Mutating a nanobody against a Corynebacterium excisionase family protein

The binder covered a surface made of two helical stretches and the loop after each. One stretch offered acidic side chains beside a methionine and a leucine, and the other a tryptophan followed by a proline-containing tail. The target was an excisionase family DNA-binding protein from Corynebacterium, possibly one domain of it, and the binder was a 126-residue nanobody.

Target sequence: MSKEHRRQERPQRLITQGDAADMLGVSVDTIRRRIADGSIRGFRVGRAVRVCEADAWRLARPIPVTD

Starting design: DVQLVESGGGLVQAGGSLRLSCAASGFTFSNYLMYWGRQAPGKGREWVSGISRKGKSTAYASSVKGRFTISRDNAKNTLYLQMNNLKPEDTALYYCVKTKSRFIPPFGITEDDLYWGQGTQVTVSS

Computed backbone of the complex, before any changes:
């Protein structure tokens, strides 16, 4: 089977920049700025840059209030 | 006028299933991230699951991943939580949760950025 090495999978799920913008309620340009400043990891997939879904959720998930 | 009305809680034996619903009103439901949270007896509030505005992206606390499924129906202004293989540790008051703003700030959100419903009780017996 030529598919035994089907693909190198990243450990994180990737989403489009538009999907990340929709999740965070911001523009795609803002997502590009978050990729550029390292707040959200971007990965090249073909000619597109995808966004690490877990990084976007880190910004969207509540941080527990501590003493 | 924001209202979040949870339902579908109850008493269930371990291994059982429940489906929670949250009827939302007083805001444009489809513009907001939605969450389920819970509070077990004697513990603080815990984030359980979140879902993006269009429902394309979901996230779960590690304790419920693989057992719970969040979904939404934007046409019905309703948020859902399907809970399978329930455990006594899942016993809690479950809350439907909305962000105060449709925009997520650049440093993330905290519990102070949320509206919480009144909750629906889930009790899992062994």

All structures and changes in binding came from computation, not measurement. Numbering runs sequentially along each chain rather than by an antibody scheme.

At the start, the binder's CDR2 loop faced the target's Asp19, Asp22, Glu53 and Trp57. CDR1 reached Met23, Trp57, Ala60 and Pro62, while CDR3 lay against Leu24, Gly25 and the run from Ala60 to Ile63. Each mutant was made from, and compared with, the best design up to that point, called the working design.

1. I'd call F103L a predicted loser for binding. In CDR3, leucine rested on the target's Gly25 just as phenylalanine had, so that contact did not explain the result. Further off, the binder's Ser57 gained packing on target Trp57, but its Lys54 and Lys56 stopped packing on target Asp22 and Asp19, which may have been the cost. Phe103 stayed.

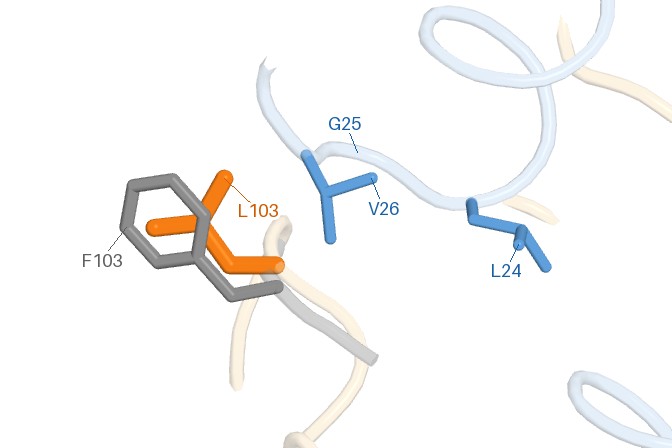
F103L near target Leu24, Gly25 and Val26, with the old side chain in gray, the new one in orange and target residues in blue. Only one of the repeated predictions is pictured each time, with dashes for its possible hydrogen bonds; the text goes by what most predictions agree on, which may be fewer bonds.

2. With R53Y, predicted affinity decreased relative to the working design. Arg53 in CDR2 had packed on the target's Asp22 and hydrogen-bonded to its backbone. The mutant could not be placed with confidence, so its contacts were unknown. A long, positive side chain plausibly suited this acidic spot better than a neutral ring, and Arg53 was kept.

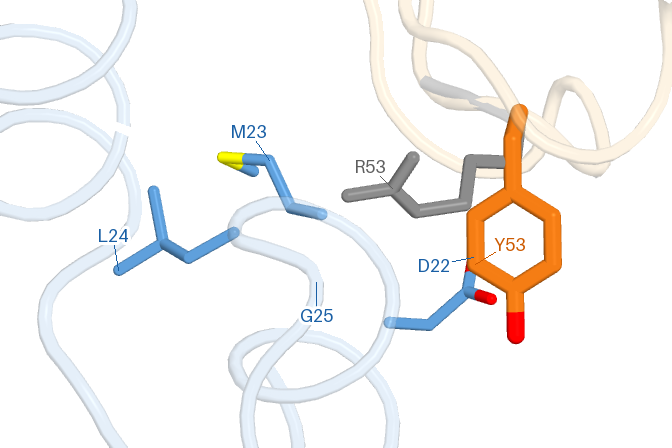
R53Y laid onto the earlier design's pose, near target Asp22, Met23, Leu24 and Gly25.

3. I104G+L114I yielded a far looser binder in the prediction and was dropped. In CDR3, Ile104 had packed on the target's Leu24 and shared a backbone hydrogen bond with it, while Leu114 had rested on target Pro62. No reliable pose emerged. Glycine removes a hydrophobic side chain and frees the backbone, making it the likelier culprit, though the mutations were not separated.

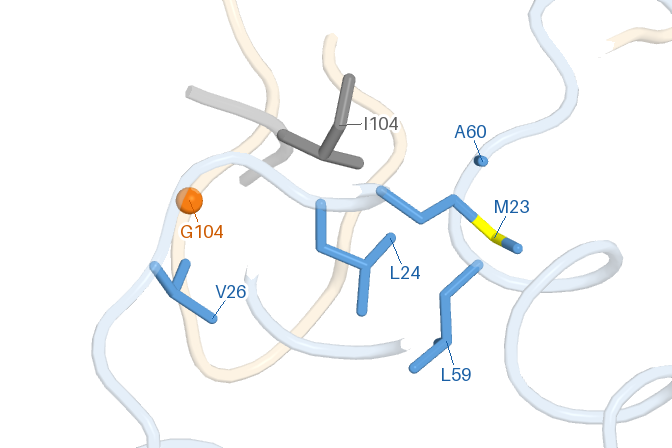
I104G near target Met23, Leu24, Val26, Leu59 and Ala60.

4. The computed verdict on I51F+I109T was destabilizing for binding. Ile51 in CDR2 had only grazed the target's Trp57, whereas Ile109 in CDR3 had covered target Ala60, Arg61 and Pro62 and bonded backbone to backbone with Ile63. The mutant's placement was uncertain. Threonine may have been too polar for that patch, or phenylalanine may have crowded CDR2. Neither was kept.

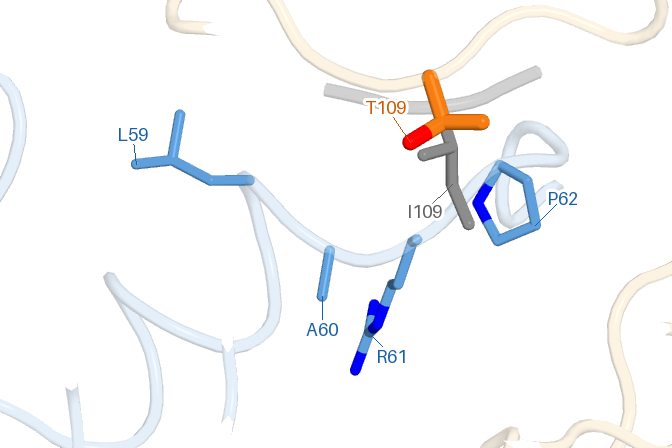
I109T near target Leu59, Ala60, Arg61 and Pro62.

5. Swapping in I104V left predicted binding about level with the working design. Valine preserved the backbone hydrogen bond and packing with the target's Leu24, and also met target Leu59 and Ala60. A slightly smaller branched side chain apparently served this hydrophobic patch equally well. With no clear gain, Ile104 remained.

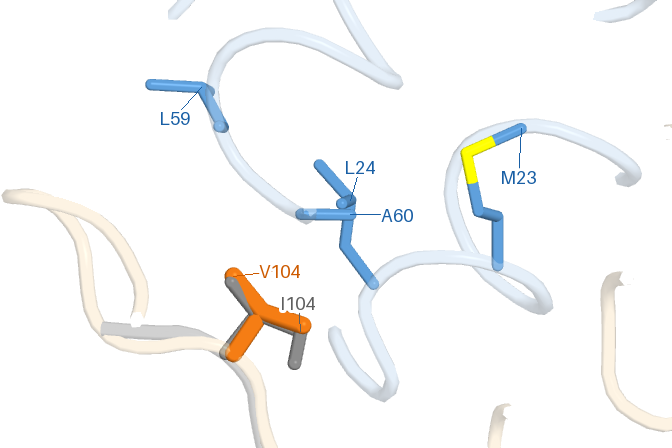
I104V near target Met23, Leu24, Leu59 and Ala60.

6. Y35F+F103V against the working design came out about equivalent in predicted binding. Without its hydroxyl, CDR1 residue 35 lost the hydrogen bond to the backbone of target Ala60, but its ring stayed on Pro62. Val103 only brushed the target's Leu24, Gly25 and Val26. Unless the mutations offset each other, neither that hydrogen bond nor a ring at 103 was essential. The working design was unchanged.

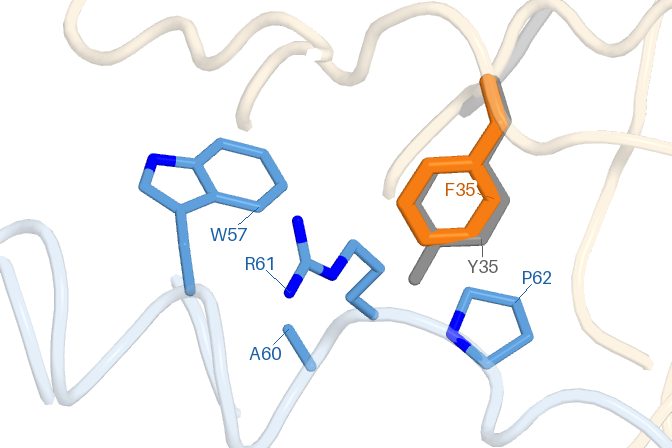
Y35F near target Trp57, Ala60, Arg61 and Pro62.

7. I'd count F107R+I109V a predicted winner for binding. CDR3 residue 107 hardly reached the target's Ile63 before or after. Val109 kept the packing on target Ala60 and Pro62 and the backbone bond to Ile63, gave up Arg61, and added a backbone hydrogen bond to Leu59. The binder's Lys56 lost its packing on target Asp19. The shorter valine may have let the backbones approach more closely, although arginine could also have helped by replacing an exposed hydrophobic ring. The pair entered the working design.

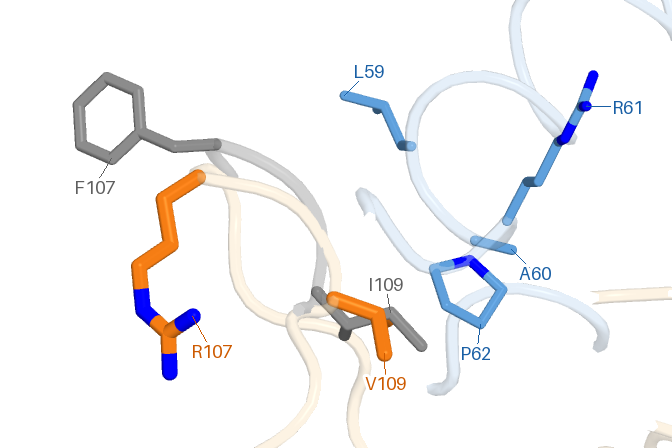
I109V and F107R near target Leu59, Ala60, Arg61 and Pro62.

8. For A59K+L114F, computed affinity fell below that of the working design. Lys59 in CDR2 packed on the target's Trp57 as alanine had, but brought a positive charge close to target Arg61. Phe114 still lay on target Pro62, while the binder's Val109 lost its backbone bond to target Ile63. Charge repulsion, extra bulk beside the tail, or both could have been responsible. The mutant was set aside.

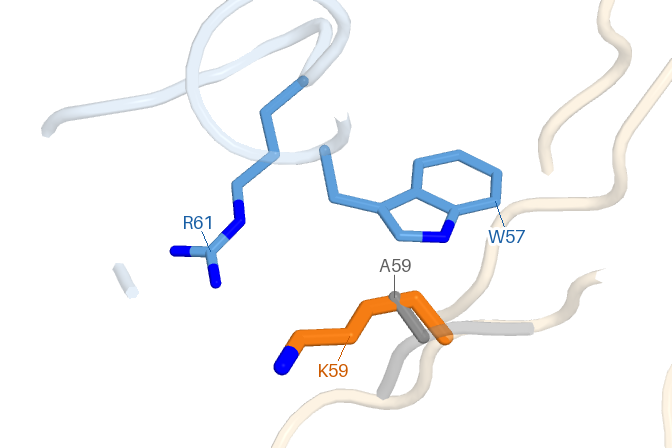
A59K near target Trp57 and Arg61.

9. F103L+G108V, applied to this binder, gave much looser predicted binding and was discarded. Leu103 again sat on the target's Gly25. In CDR3, Gly108 had skimmed target Leu59; valine packed on Ile63 instead, and neighboring Val109 lost its backbone bond to target Leu59. Glycine may have permitted a loop shape that valine could not adopt. However, F103L had already been unfavorable alone, so G108V could not take all the blame.

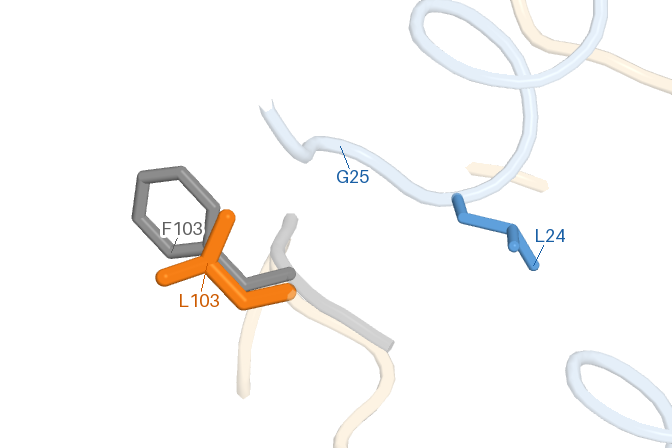
F103L near target Leu24 and Gly25.

10. L33A+R107G was predicted to destabilize binding. Leu33 in CDR1 had packed on the target's Met23 and Trp57; alanine met Leu24 instead, and the pose shifted. Gly107 made a backbone hydrogen bond to target Ser39. The binder's Tyr35, Ser57 and Arg102 found new contacts with target Trp57, Met23 and Gly25, respectively, but hydrogen bonds to the backbone of target Ala60, Leu24 and Ile63 disappeared. A gap at 33 or a floppier CDR3 could have unseated the binder. Leu33 and Arg107 stayed.

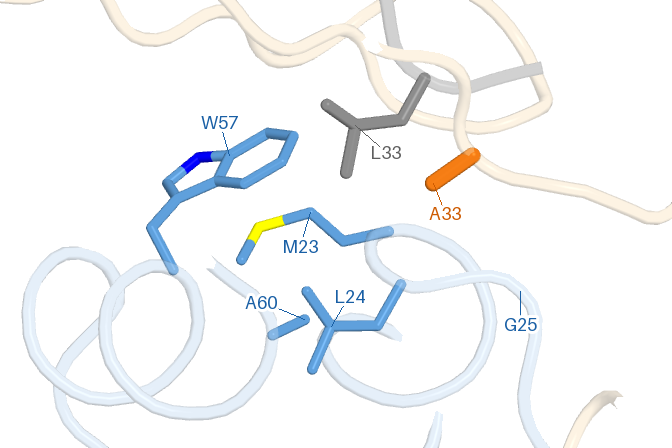
L33A near target Met23, Leu24, Gly25, Trp57 and Ala60.

11. With S57G+R107E swapped in, the binder ended up weaker in the prediction. Ser57 in CDR2 had hydrogen-bonded to the target's Glu53 and Trp57, whereas glycine, lacking the hydroxyl, made only glancing contact with them and Met23. Glu107 had no stable partner on the target. The lost bonds offered the simplest explanation, though the charge reversal may have contributed. Neither mutation was retained.

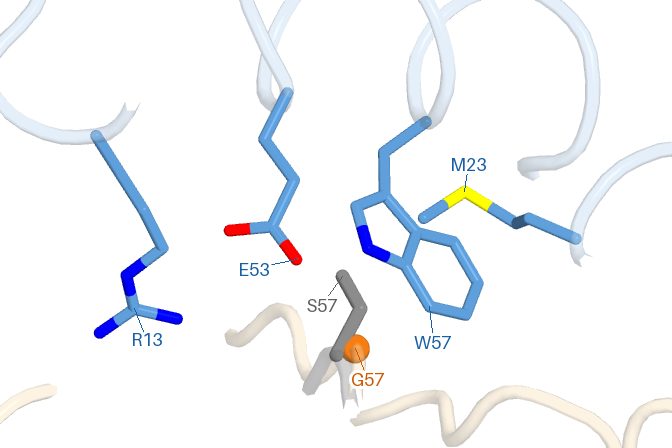
S57G near target Arg13, Met23, Glu53 and Trp57.

12. Set against the working design, S57T+I104A was computed to be far weaker and was rejected. No dependable pose showed what became of Ser57's bonds to target Glu53 and Trp57, or Ile104's hold on target Leu24. Threonine keeps a hydroxyl but adds a methyl that might not have fitted. Alanine may have been too small for a patch that had accepted isoleucine and valine.

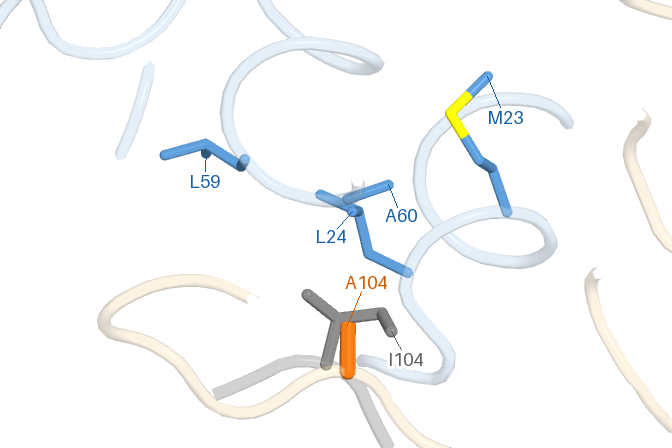
I104A near target Met23, Leu24, Leu59 and Ala60.

13. I'd rate G50L+R102W a heavy loser in predicted binding. Gly50 in CDR2 had scarcely met the target's Trp57, whereas leucine pressed on Trp57, Ala60 and Arg61. CDR3 residue 102 stayed peripheral, moving from target Leu24 and Gly25 to Val26. The binder's Leu33 traded target Trp57 for Leu24, and its Arg53 gained Gly25. Binder Ser57 now packed on target Trp57 but lost its hydrogen bonds to that residue and Glu53. Leucine probably crowded a well-fitted region, though it was not tested alone. Both mutations were dropped.

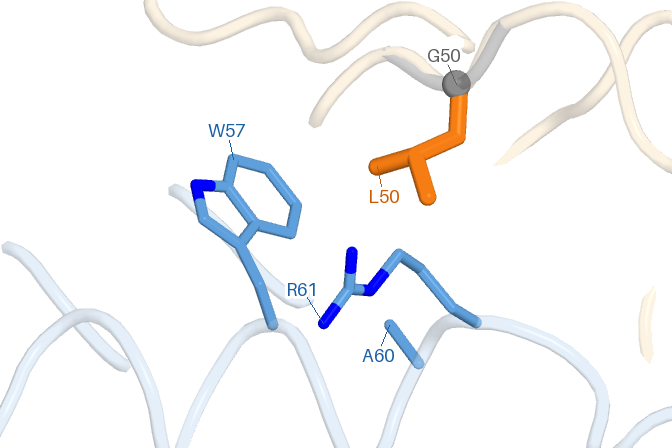
G50L near target Trp57, Ala60 and Arg61, with the old binder laid onto the new pose.

14. With E111F, predicted affinity increased over the working design. Glu111 in CDR3 had only just reached the target's Ile63. Phenylalanine packed on target Pro62, Ile63 and Pro64 and formed a backbone hydrogen bond with Ile63, while the binder's Asp112 gained packing on target Val65. An aromatic ring probably suited this nonpolar tail much better than a carboxylate, since proline rings stack well against aromatic faces. This single mutation joined the working design.

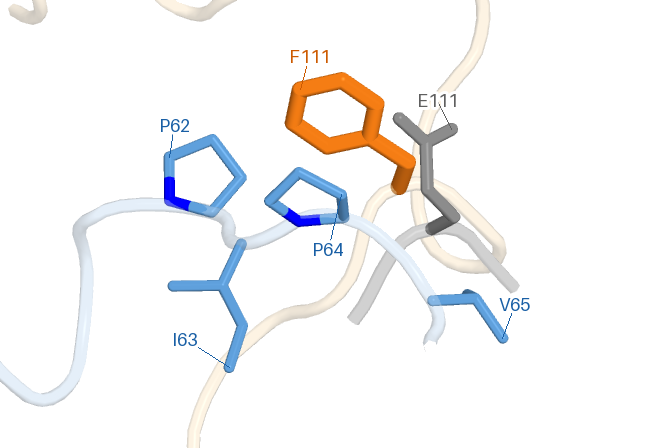
E111F near target Pro62, Ile63, Pro64 and Val65.

15. R53I+I104G produced a far looser binder by computation and was not kept. In the working design, Arg53 had packing, a backbone hydrogen bond and now a salt bridge with the target's Asp22; isoleucine barely reached it. Ile104 had bonded to the backbone of target Leu24 and packed on Leu24, Leu59 and Ala60; glycine merely brushed Leu24 and Gly25. The binder's Lys56 also lost its salt bridge to target Asp19. Polar and hydrophobic anchors seemed to have failed together.

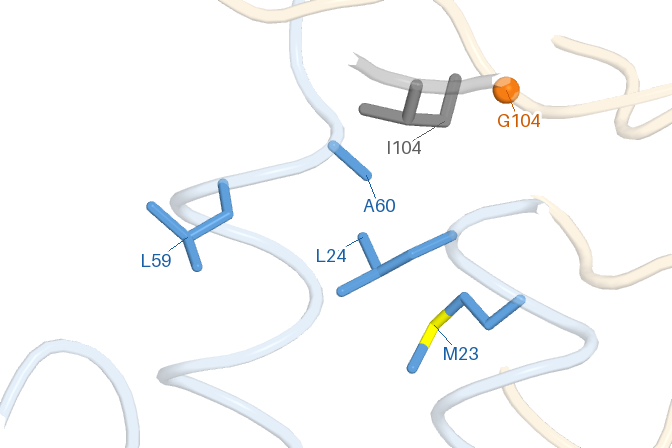
I104G near target Met23, Leu24, Leu59 and Ala60.

16. The predicted verdict on K56R was neutral for binding. Arginine in CDR2 preserved the salt bridge to the target's Asp19, though not the packing lysine had made there. The positive charge apparently mattered more than which side chain carried it. Lys56 remained.

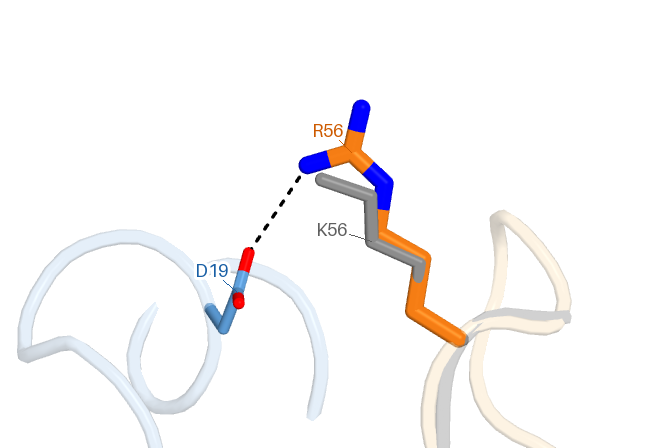
K56R near target Asp19.

17. Swapping in I104V+L114V made the binder stronger in the prediction. Val104 reproduced isoleucine's backbone bond to the target's Leu24 and its packing on Leu24, Leu59 and Ala60. Val114 drew back to a faint contact with target Pro62. The binder's Arg53 gained a hydrogen bond to the backbone of target Met23 but lost its salt bridge to Asp22, and binder Leu33 came off Met23. These contacts did not clearly explain the gain. I104V alone had been neutral, hinting at a role for L114V, but that was in an earlier design. Both were carried forward.

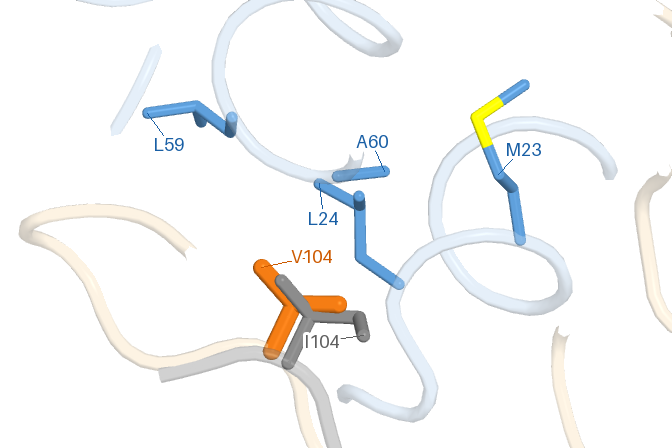
I104V near target Met23, Leu24, Leu59 and Ala60.

18. N31D+S52M, compared with the working design, was weaker in predicted binding. CDR1 residue 31 made no lasting target contact in either form. Ser52 in CDR2 had lightly touched the target's Met23 and Trp57; methionine packed on Asp22 and Met23, while the binder's Leu33 lost target Trp57. The longer side chain may have disturbed that packing, or the added negative charge may have been unwelcome near an acidic surface. Neither was kept.

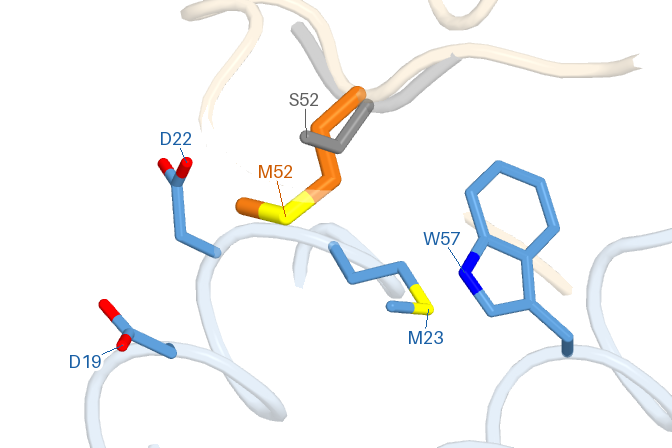
S52M near target Asp19, Asp22, Met23 and Trp57.

The best design overall was mutant 17, carrying I104V+F107R+I109V+E111F+L114V, all in CDR3. It was predicted to bind far better than the starting design, with moderate confidence in the modelled interface.

Final design: DVQLVESGGGLVQAGGSLRLSCAASGFTFSNYLMYWGRQAPGKGREWVSGISRKGKSTAYASSVKGRFTISRDNAKNTLYLQMNNLKPEDTALYYCVKTKSRFVPPRGVTFDDVYWGQGTQVTVSS

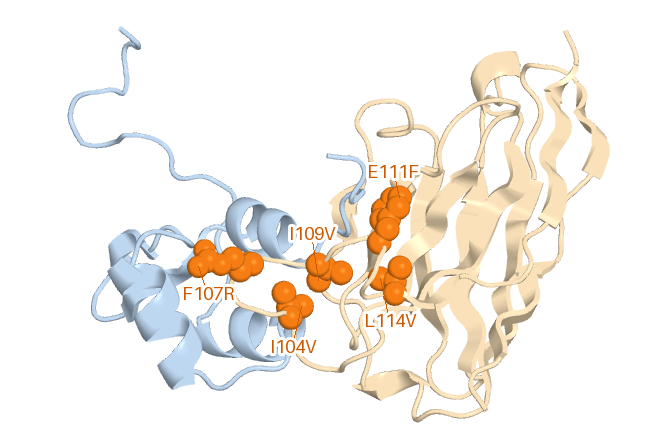
The whole final complex, with the target in pale blue, the binder in pale orange and side chains that differ from the start as orange spheres.

For this target, the predictions favored a CDR3 that paired with the target's backbone while covering its nonpolar side chains. That meant valine or isoleucine at binder position 104 against target Leu24, Leu59 and Ala60, valine at 109 bonding to target Leu59 and Ile63, and phenylalanine at 111 on target Pro62 to Pro64. Phe111 was the only improvement traceable to a single mutation.

The acidic helix favored positive partners: binder Arg53 at target Asp22, and lysine or arginine at 56 opposite target Asp19. Around target Trp57, the preferred binder kept Leu33 for packing, Ser57 for hydrogen bonding and small residues at 50, 52 and 59. Its Tyr35 and framework Trp47 lay on target Pro62, although Trp47 was never varied.

The predictions argued against leucine at binder position 103 and against replacing Arg53 with an uncharged residue. On the weaker evidence of paired mutations, they also disfavored glycine or alanine at 104, threonine at 109, bulk at 50, 52 or 108, and positive charge near target Arg61. New packing generally fared poorly when it displaced existing hydrogen bonds or the binder's hold on target Trp57.